# Side-chain swaps in a nanobody against ribosomal protein uS8

The target was uS8, a protein of the small ribosomal subunit, and the binder was a 124-residue nanobody. Every structure and binding effect described here was computed, and none was measured.

Target sequence: MMTDPIADLFTRIRNGLMVRHPRVDVPGSKMKARIVEILKEEGYIKNFRIYEDDLQGIIRIYLKYAGDKPVIRGIKRVSKPGRRNYVKRDEIPKVLNGLGLAILSTSSGVMTDEKCREKGVGGEVLGLVW

Starting nanobody: QVQLVESGGGLVQAGGSLRLSCAASRRTISRYNMAWFRQAPGKEREFVAKISYDGGSTTYGDSVKGRFTISRDNAEYLVYLQMDSLKPEDTAVYYCAAIFWLNPSVKEEYYQYWGQGTQVTVSS

Here is the predicted structure of the unmutated complex.
Amino acid sequence: MMTDPIADLFTRIRNGLMVRHPRVDVPGSKMKARIVEILKEEGYIKNFRIYEDDLQGIIRIYLKYAGDKPVIRGIKRVSKPGRRNYVKRDEIPKVLNGLGLAILSTSSGVMTDEKCREKGVGGEVLGLVW
Amino acid sequence: QVQLVESGGGLVQAGGSLRLSCAASRRTISRYNMAWFRQAPGKEREFVAKISYDGGSTTYGDSVKGRFTISRDNAEYLVYLQMDSLKPEDTAVYYCAAIFWLNPSVKEEYYQYWGQGTQVTVSS
């Protein structure tokens, strides 16, 4: 039984990048799929594909490199089950002075810190990517 | 493998209404988010509407919000697009498409199964 599926997602991405794998697979969930979609939209991954199966499906994440260097330099879990991290709109973290991003779960859906500031909403900080 | 067949296209006057249907192969429709896309001559295919696998969520393209309604009947393996207040710019080939329920995307590149399309022509 997995207690923090988002932390598992981040760990699999991090481990794949460390050994320069072209892709990683993770067990599917709606939250993971949305996070991975954001990473694609923000240019941190090359692409993703979801393979259906009889269960929850598999998310295949195609990792992105510039030359030999991973485009994702770091990825960190913030809010965890049993210890959530919520912020107001004026408390949203700024990652690397805006060169990275935070991913938040809000009443209007999962989005980036930049989008949260544009919409004037706060939320639960799921993780940071830089 | 999912097979999708659209029907209900045709010629209609501006301001009129038309209902498109999409018949899906048995048992597969309930595991898929379903969508309609359209392609006008000389244009790229564009997203029209999406309905979640269980019918609990819908999303609409900006150009059709308030005029089009997507619905589904999983027991009959059908998806519908009710098109009201039709305009000449709605003229296009309309495609039914399916994506595994887990994928939240409205981007056509992620949709796995496609019908062959049905023509809708709106005359002024």

The starting design could not be placed on the target with confidence, so it offered no trustworthy contacts to build on. Residues are numbered sequentially along each chain, rather than by an antibody scheme. Every swap was made in the nanobody's binding loops: CDR1, CDR2 or CDR3.

Mutant 1. L102V, in CDR3, ranked far better than the starting design. The nanobody now settled into a defined position, with V102 against the target's S29, I50 and Q56. Valine is shorter than leucine and branches closer to the backbone, which may have suited this spot between target loops and a strand. With no reliable earlier structure to compare, that remained an inference. The swap was kept.

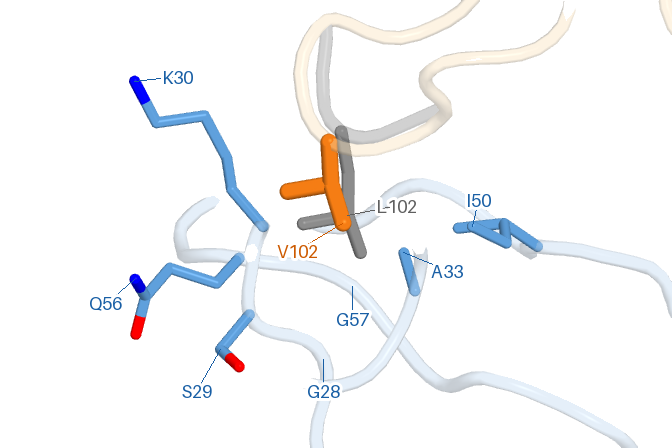
L102V near target S29, I50 and Q56, with the old side chain gray, the new one orange and the target's residues blue. Here and below, any dashes link polar atoms that lie close in one sampled model; the text goes by what most predictions agree on, which may be fewer bonds.

Mutant 2. V102I gave a better predicted binder than the valine design. Isoleucine preserved the contacts with target S29, I50 and Q56 and also reached G28 and K30. It has valine's early branch plus one more carbon, so it probably filled the site more fully. Leucine is the same size, which suggested that shape mattered as well as bulk. This became the best design so far.

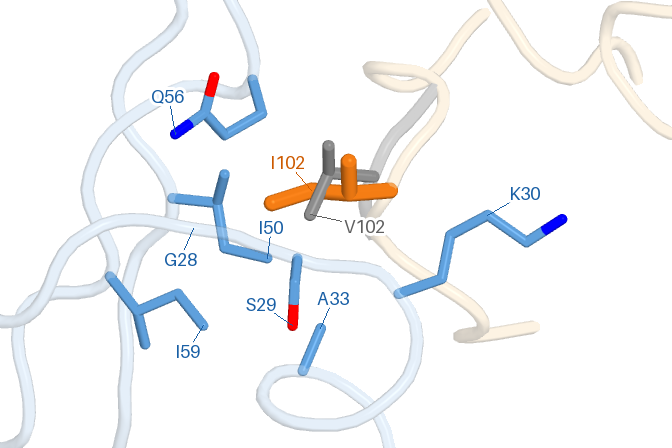
V102I among target G28, S29, K30, I50 and Q56.

Mutant 3. With P104D in CDR3, the design ranked worse. Proline had rested against A33, R34 and E37 on a target helix, whereas aspartate only grazed K30. The nanobody's Y110 also lost its hydrogen bond to target N47. New contacts appeared, including a salt bridge from nanobody K107 to target E41, but apparently did not make up for the lost hold on the helix. Proline stayed.

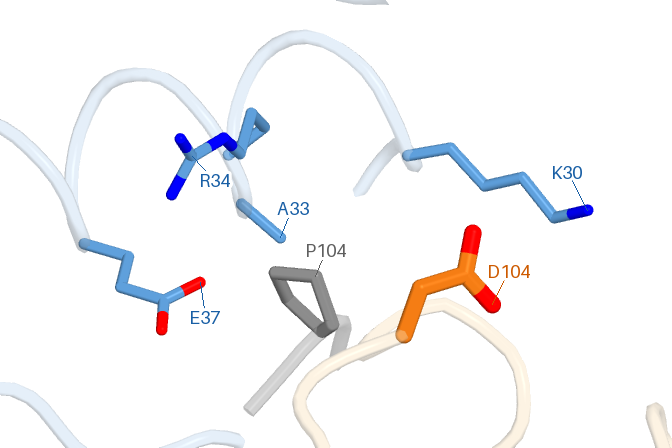
P104D beside target K30, A33, R34 and E37.

Mutant 4. The neighboring swap, N103F, made a poorer predicted binder. Asparagine had touched only target I50, while the phenylalanine ring also met A33, E37 and F48, and the K107 salt bridge to target E41 appeared again. However, the nanobody's P104 lost its contacts with target A33, R34 and E37. The ring seemed to gain its place on the helix at the proline's expense, and the swap was not kept.

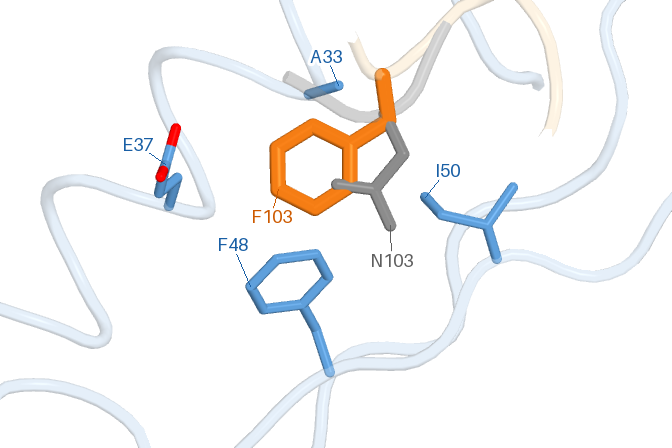
N103F with target A33, E37, F48 and I50.

Mutant 5. Y32F, in CDR1, ranked far worse than the best design so far. Tyrosine had both leaned on target E52 and formed a hydrogen bond with it. Phenylalanine, which lacks the hydroxyl, kept only the ring contact. Nanobody Y113 moved against E52, while P104 drew away from target E37. The missing hydrogen bond was a plausible cost in this setting, and tyrosine stayed.

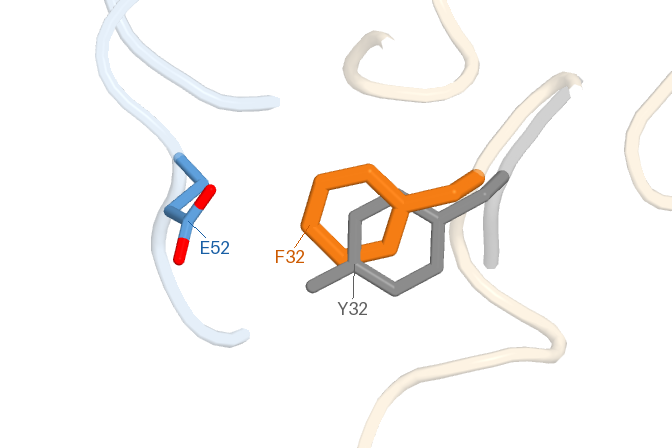
Y32F next to target E52.

Mutant 6. Together, the CDR3 swaps I102V, N103F and Q112N produced a far poorer predicted binder. Valine retained target S29 and Q56 but gave up G28, K30 and I50. F103 again spread across target A33, E37, F48 and I50 as P104 left the helix. Position 112, which had brushed target I50 and E52, now brushed only E52. Valine at 102 and phenylalanine at 103 had each ranked below the residue they replaced, so their costs may have added up. None of the swaps was kept.

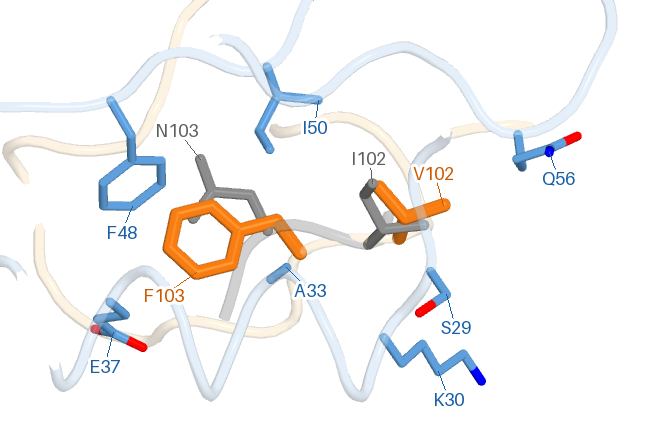
I102V and N103F with target S29, K30, A33, E37, F48, I50 and Q56.

Mutant 7. After R31Y in CDR1, the design ranked far worse. Arginine had formed hydrogen bonds to the backbone of target D53, D54 and L55, and with tyrosine the complex could no longer be modelled reliably. Arginine's long, positively charged side chain offers several hydrogen-bond donors to such an acidic loop, an arrangement tyrosine probably could not reproduce. R31 stayed.

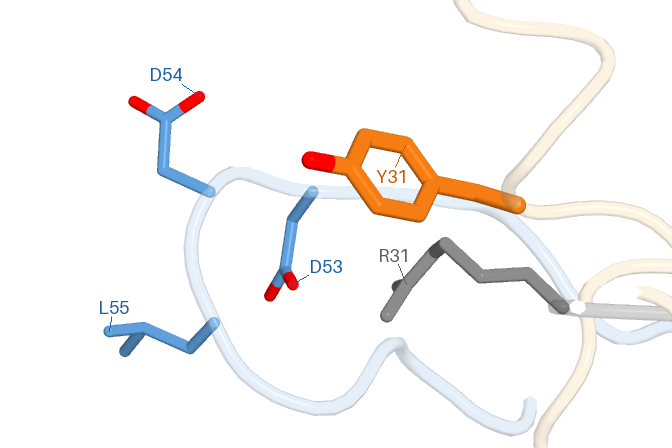
R31Y by target D53, D54 and L55.

Mutant 8. N103D ranked about level with the best design so far. Aspartate lay against target I50 just as asparagine had, although nanobody I102 slipped off target Q56. The two side chains are nearly the same shape, and neither made a polar bond to the target, which may explain why the added charge mattered little. Asparagine was retained.

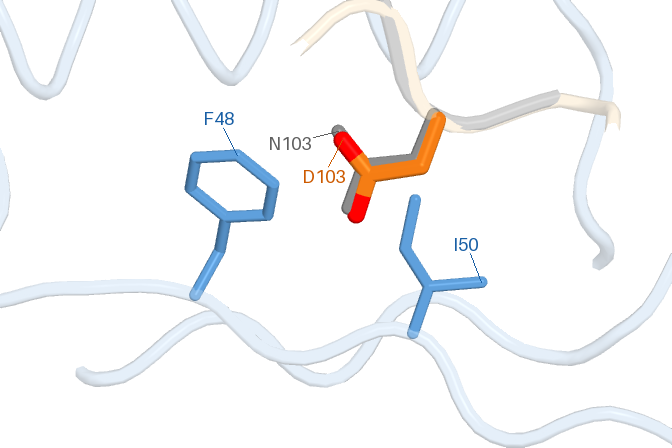
N103D near target F48 and I50.

Mutant 9. Combining Y32K, P104N and S105E gave a far poorer predicted binder, with no dependable placement on the target. The swaps removed the tyrosine bonded to target E52 and the proline lying on the helix. They also put a negative charge at 105, where serine had lightly touched the negatively charged target E37. Any of these could have contributed, and all were discarded.

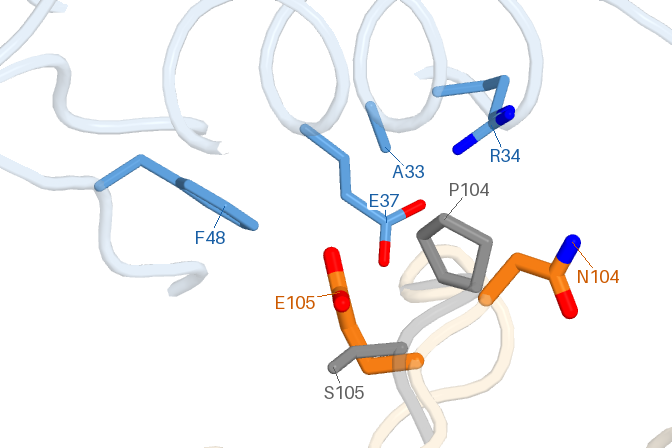
P104N and S105E laid onto the earlier design's pose, with target A33, R34, E37 and F48.

Mutant 10. R31Y, S105P and Y110S together ranked far worse, and the nanobody's position was again uncertain. R31Y had been enough to do this alone, so little could be learned about its companions. Proline may have constrained CDR3, and serine removed the Y110 side chain that had bonded to target N47 and lain against F48. The best design so far was unchanged.

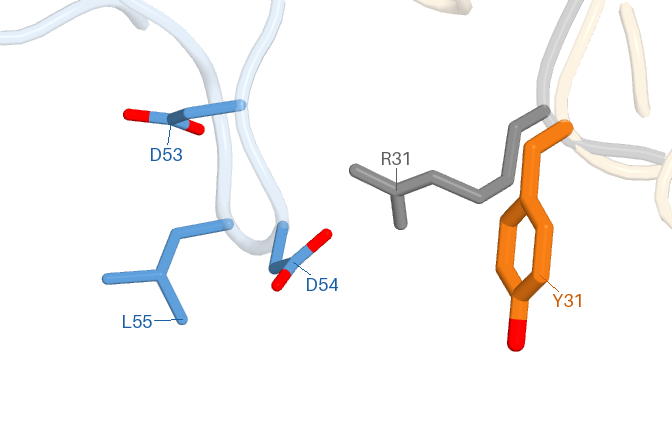
R31Y laid onto the earlier design's pose, with target D53, D54 and L55.

Mutant 11. A far poorer predicted binder came from Y53F in CDR2 combined with S105N and Y110I. No convincing complex emerged. Nanobody Y53 and S105 had only skimmed target K30 and E37, respectively, whereas Y110 had engaged N47 and F48 more substantially. That made Y110I a reasonable suspect, though it was never tested alone. These swaps were dropped.

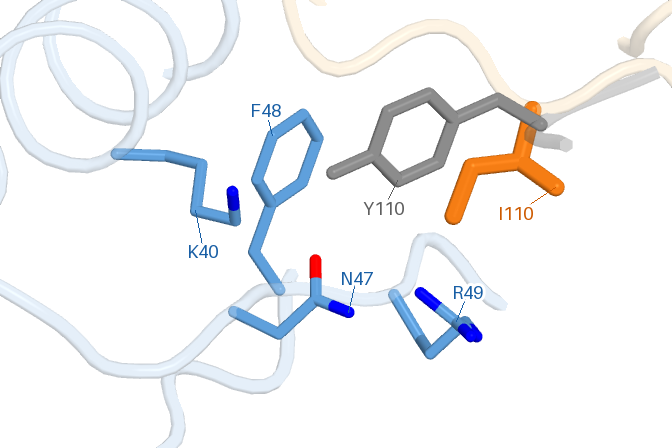
Y110I laid onto the earlier design's pose, with target K40, N47, F48 and R49.

Mutant 12. The set R31H, W101T and S105L ranked far worse and left the binding geometry unresolved. Histidine has less reach than the arginine that had gripped the target's D53 to L55 backbone. Threonine offers much less surface than the tryptophan that had covered target K30 and Q56, and leucine put a greasy side chain near target E37. Their effects could not be separated, and none was kept.

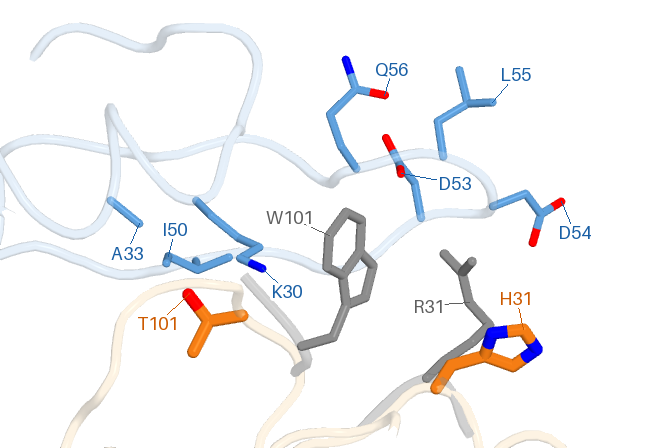
R31H and W101T laid onto the earlier design's pose, with target K30, Q56 and D53 to L55.

Mutant 13. Y32F, N103F and P104D, made together, ranked better than the best design so far, even though each had ranked lower alone. F103 now lay across target A33, R34, E37, F48 and I50. D104 replaced proline's helix contacts with a salt bridge and a backbone hydrogen bond to target R34. Nanobody K107 paired with target E41, E109 paired with K40, and F100 reached I50, while Y110 lost its bond to N47.

A likely reading was that the ring at 103 took over the packing against the helix, leaving aspartate placed to meet R34. F32 still lacked the hydrogen bond to target E52, and the contacts did not explain why that was now tolerated. No single swap could be credited, and all three were carried forward.

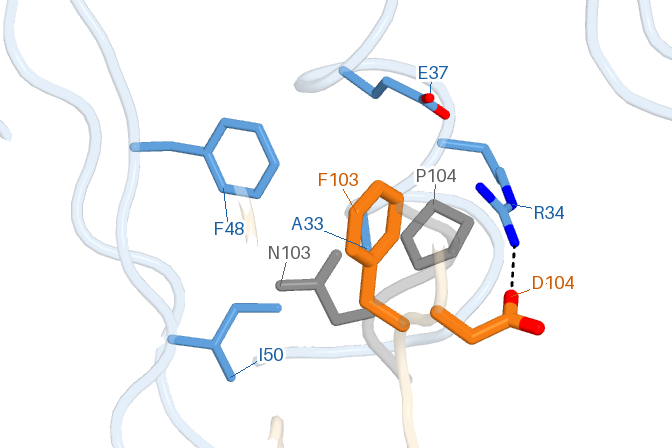
N103F and P104D with target A33, R34, E37, F48 and I50.

Mutant 14. Q112N left the ranking essentially where it was. In the new best design, glutamine had rested on target R49 and I50 and formed a hydrogen bond to the I50 backbone. The shorter asparagine kept that bond but lost the packing. Other contacts were traded: for example, nanobody I99 reached target I50 as F100 left it. The gains and losses seemed to cancel, and glutamine stayed.

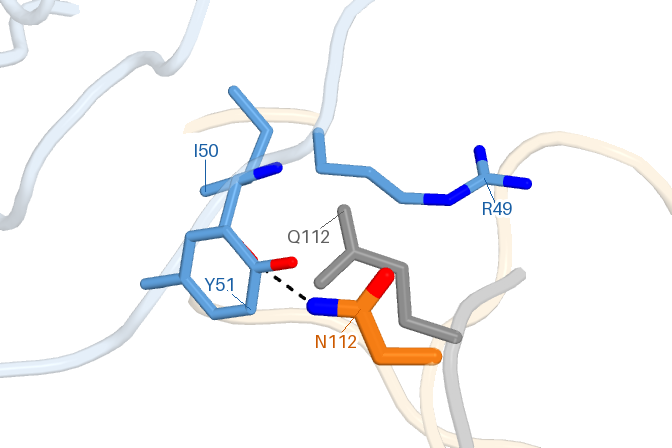
Q112N alongside target R49, I50 and Y51.

Mutant 15. I102S turned the best design so far into a far poorer predicted binder. Isoleucine had nestled among target G28, S29, K30, I50, Q56 and I59, and with serine the nanobody had no well-defined position. A small polar side chain probably left this site underfilled, consistent with the earlier preference for isoleucine over valine. The swap was rejected.

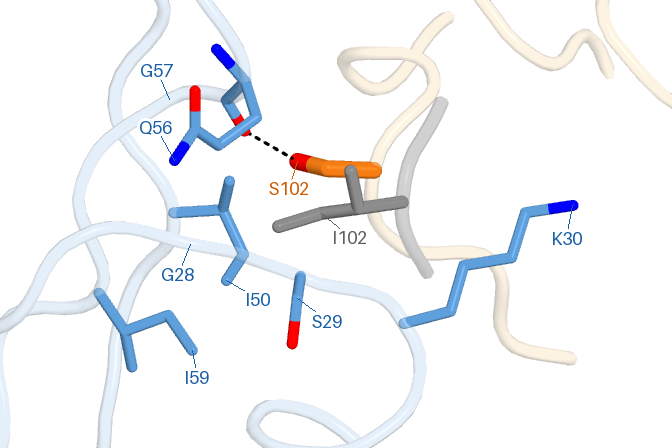
I102S among target G28, S29, K30, I50, Q56 and I59.

The best design overall was mutant 13, which differed from the start by Y32F, L102I, N103F and P104D. It ranked far better than the starting nanobody, and its predicted interface was moderately confident.

Final nanobody: QVQLVESGGGLVQAGGSLRLSCAASRRTISRFNMAWFRQAPGKEREFVAKISYDGGSTTYGDSVKGRFTISRDNAEYLVYLQMDSLKPEDTAVYYCAAIFWIFDSVKEEYYQYWGQGTQVTVSS

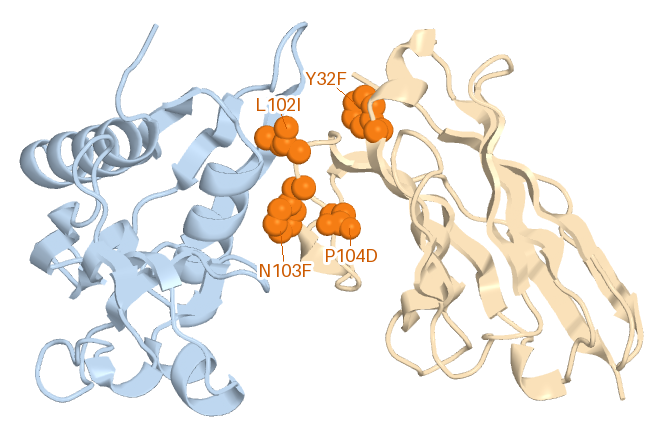
The whole final complex, with the target pale blue, the nanobody pale orange and the side chains that differ from the start as orange spheres.

For this target, the predictions favored a hydrophobic side chain branched near the backbone at nanobody position 102, beside target S29 and I50. Isoleucine did best and valine next, while leucine and serine fared badly. They also favored arginine at 31, bonded to the backbone of the target's D53 to L55 loop. On the helix, they preferred phenylalanine at 103 with aspartate at 104 facing target R34, a pairing tested only alongside F32. Without that pair, tyrosine was preferred at 32.

The aromatic residues F100, W101, Y110 and Y113 supplied further contact in the final model, and K107 and E109 complemented target E41 and K40, though none of these was tested alone. Position 112 accepted either glutamine or asparagine. The predictions argued against shrinking 102, replacing R31, or introducing F32, F103 or D104 singly.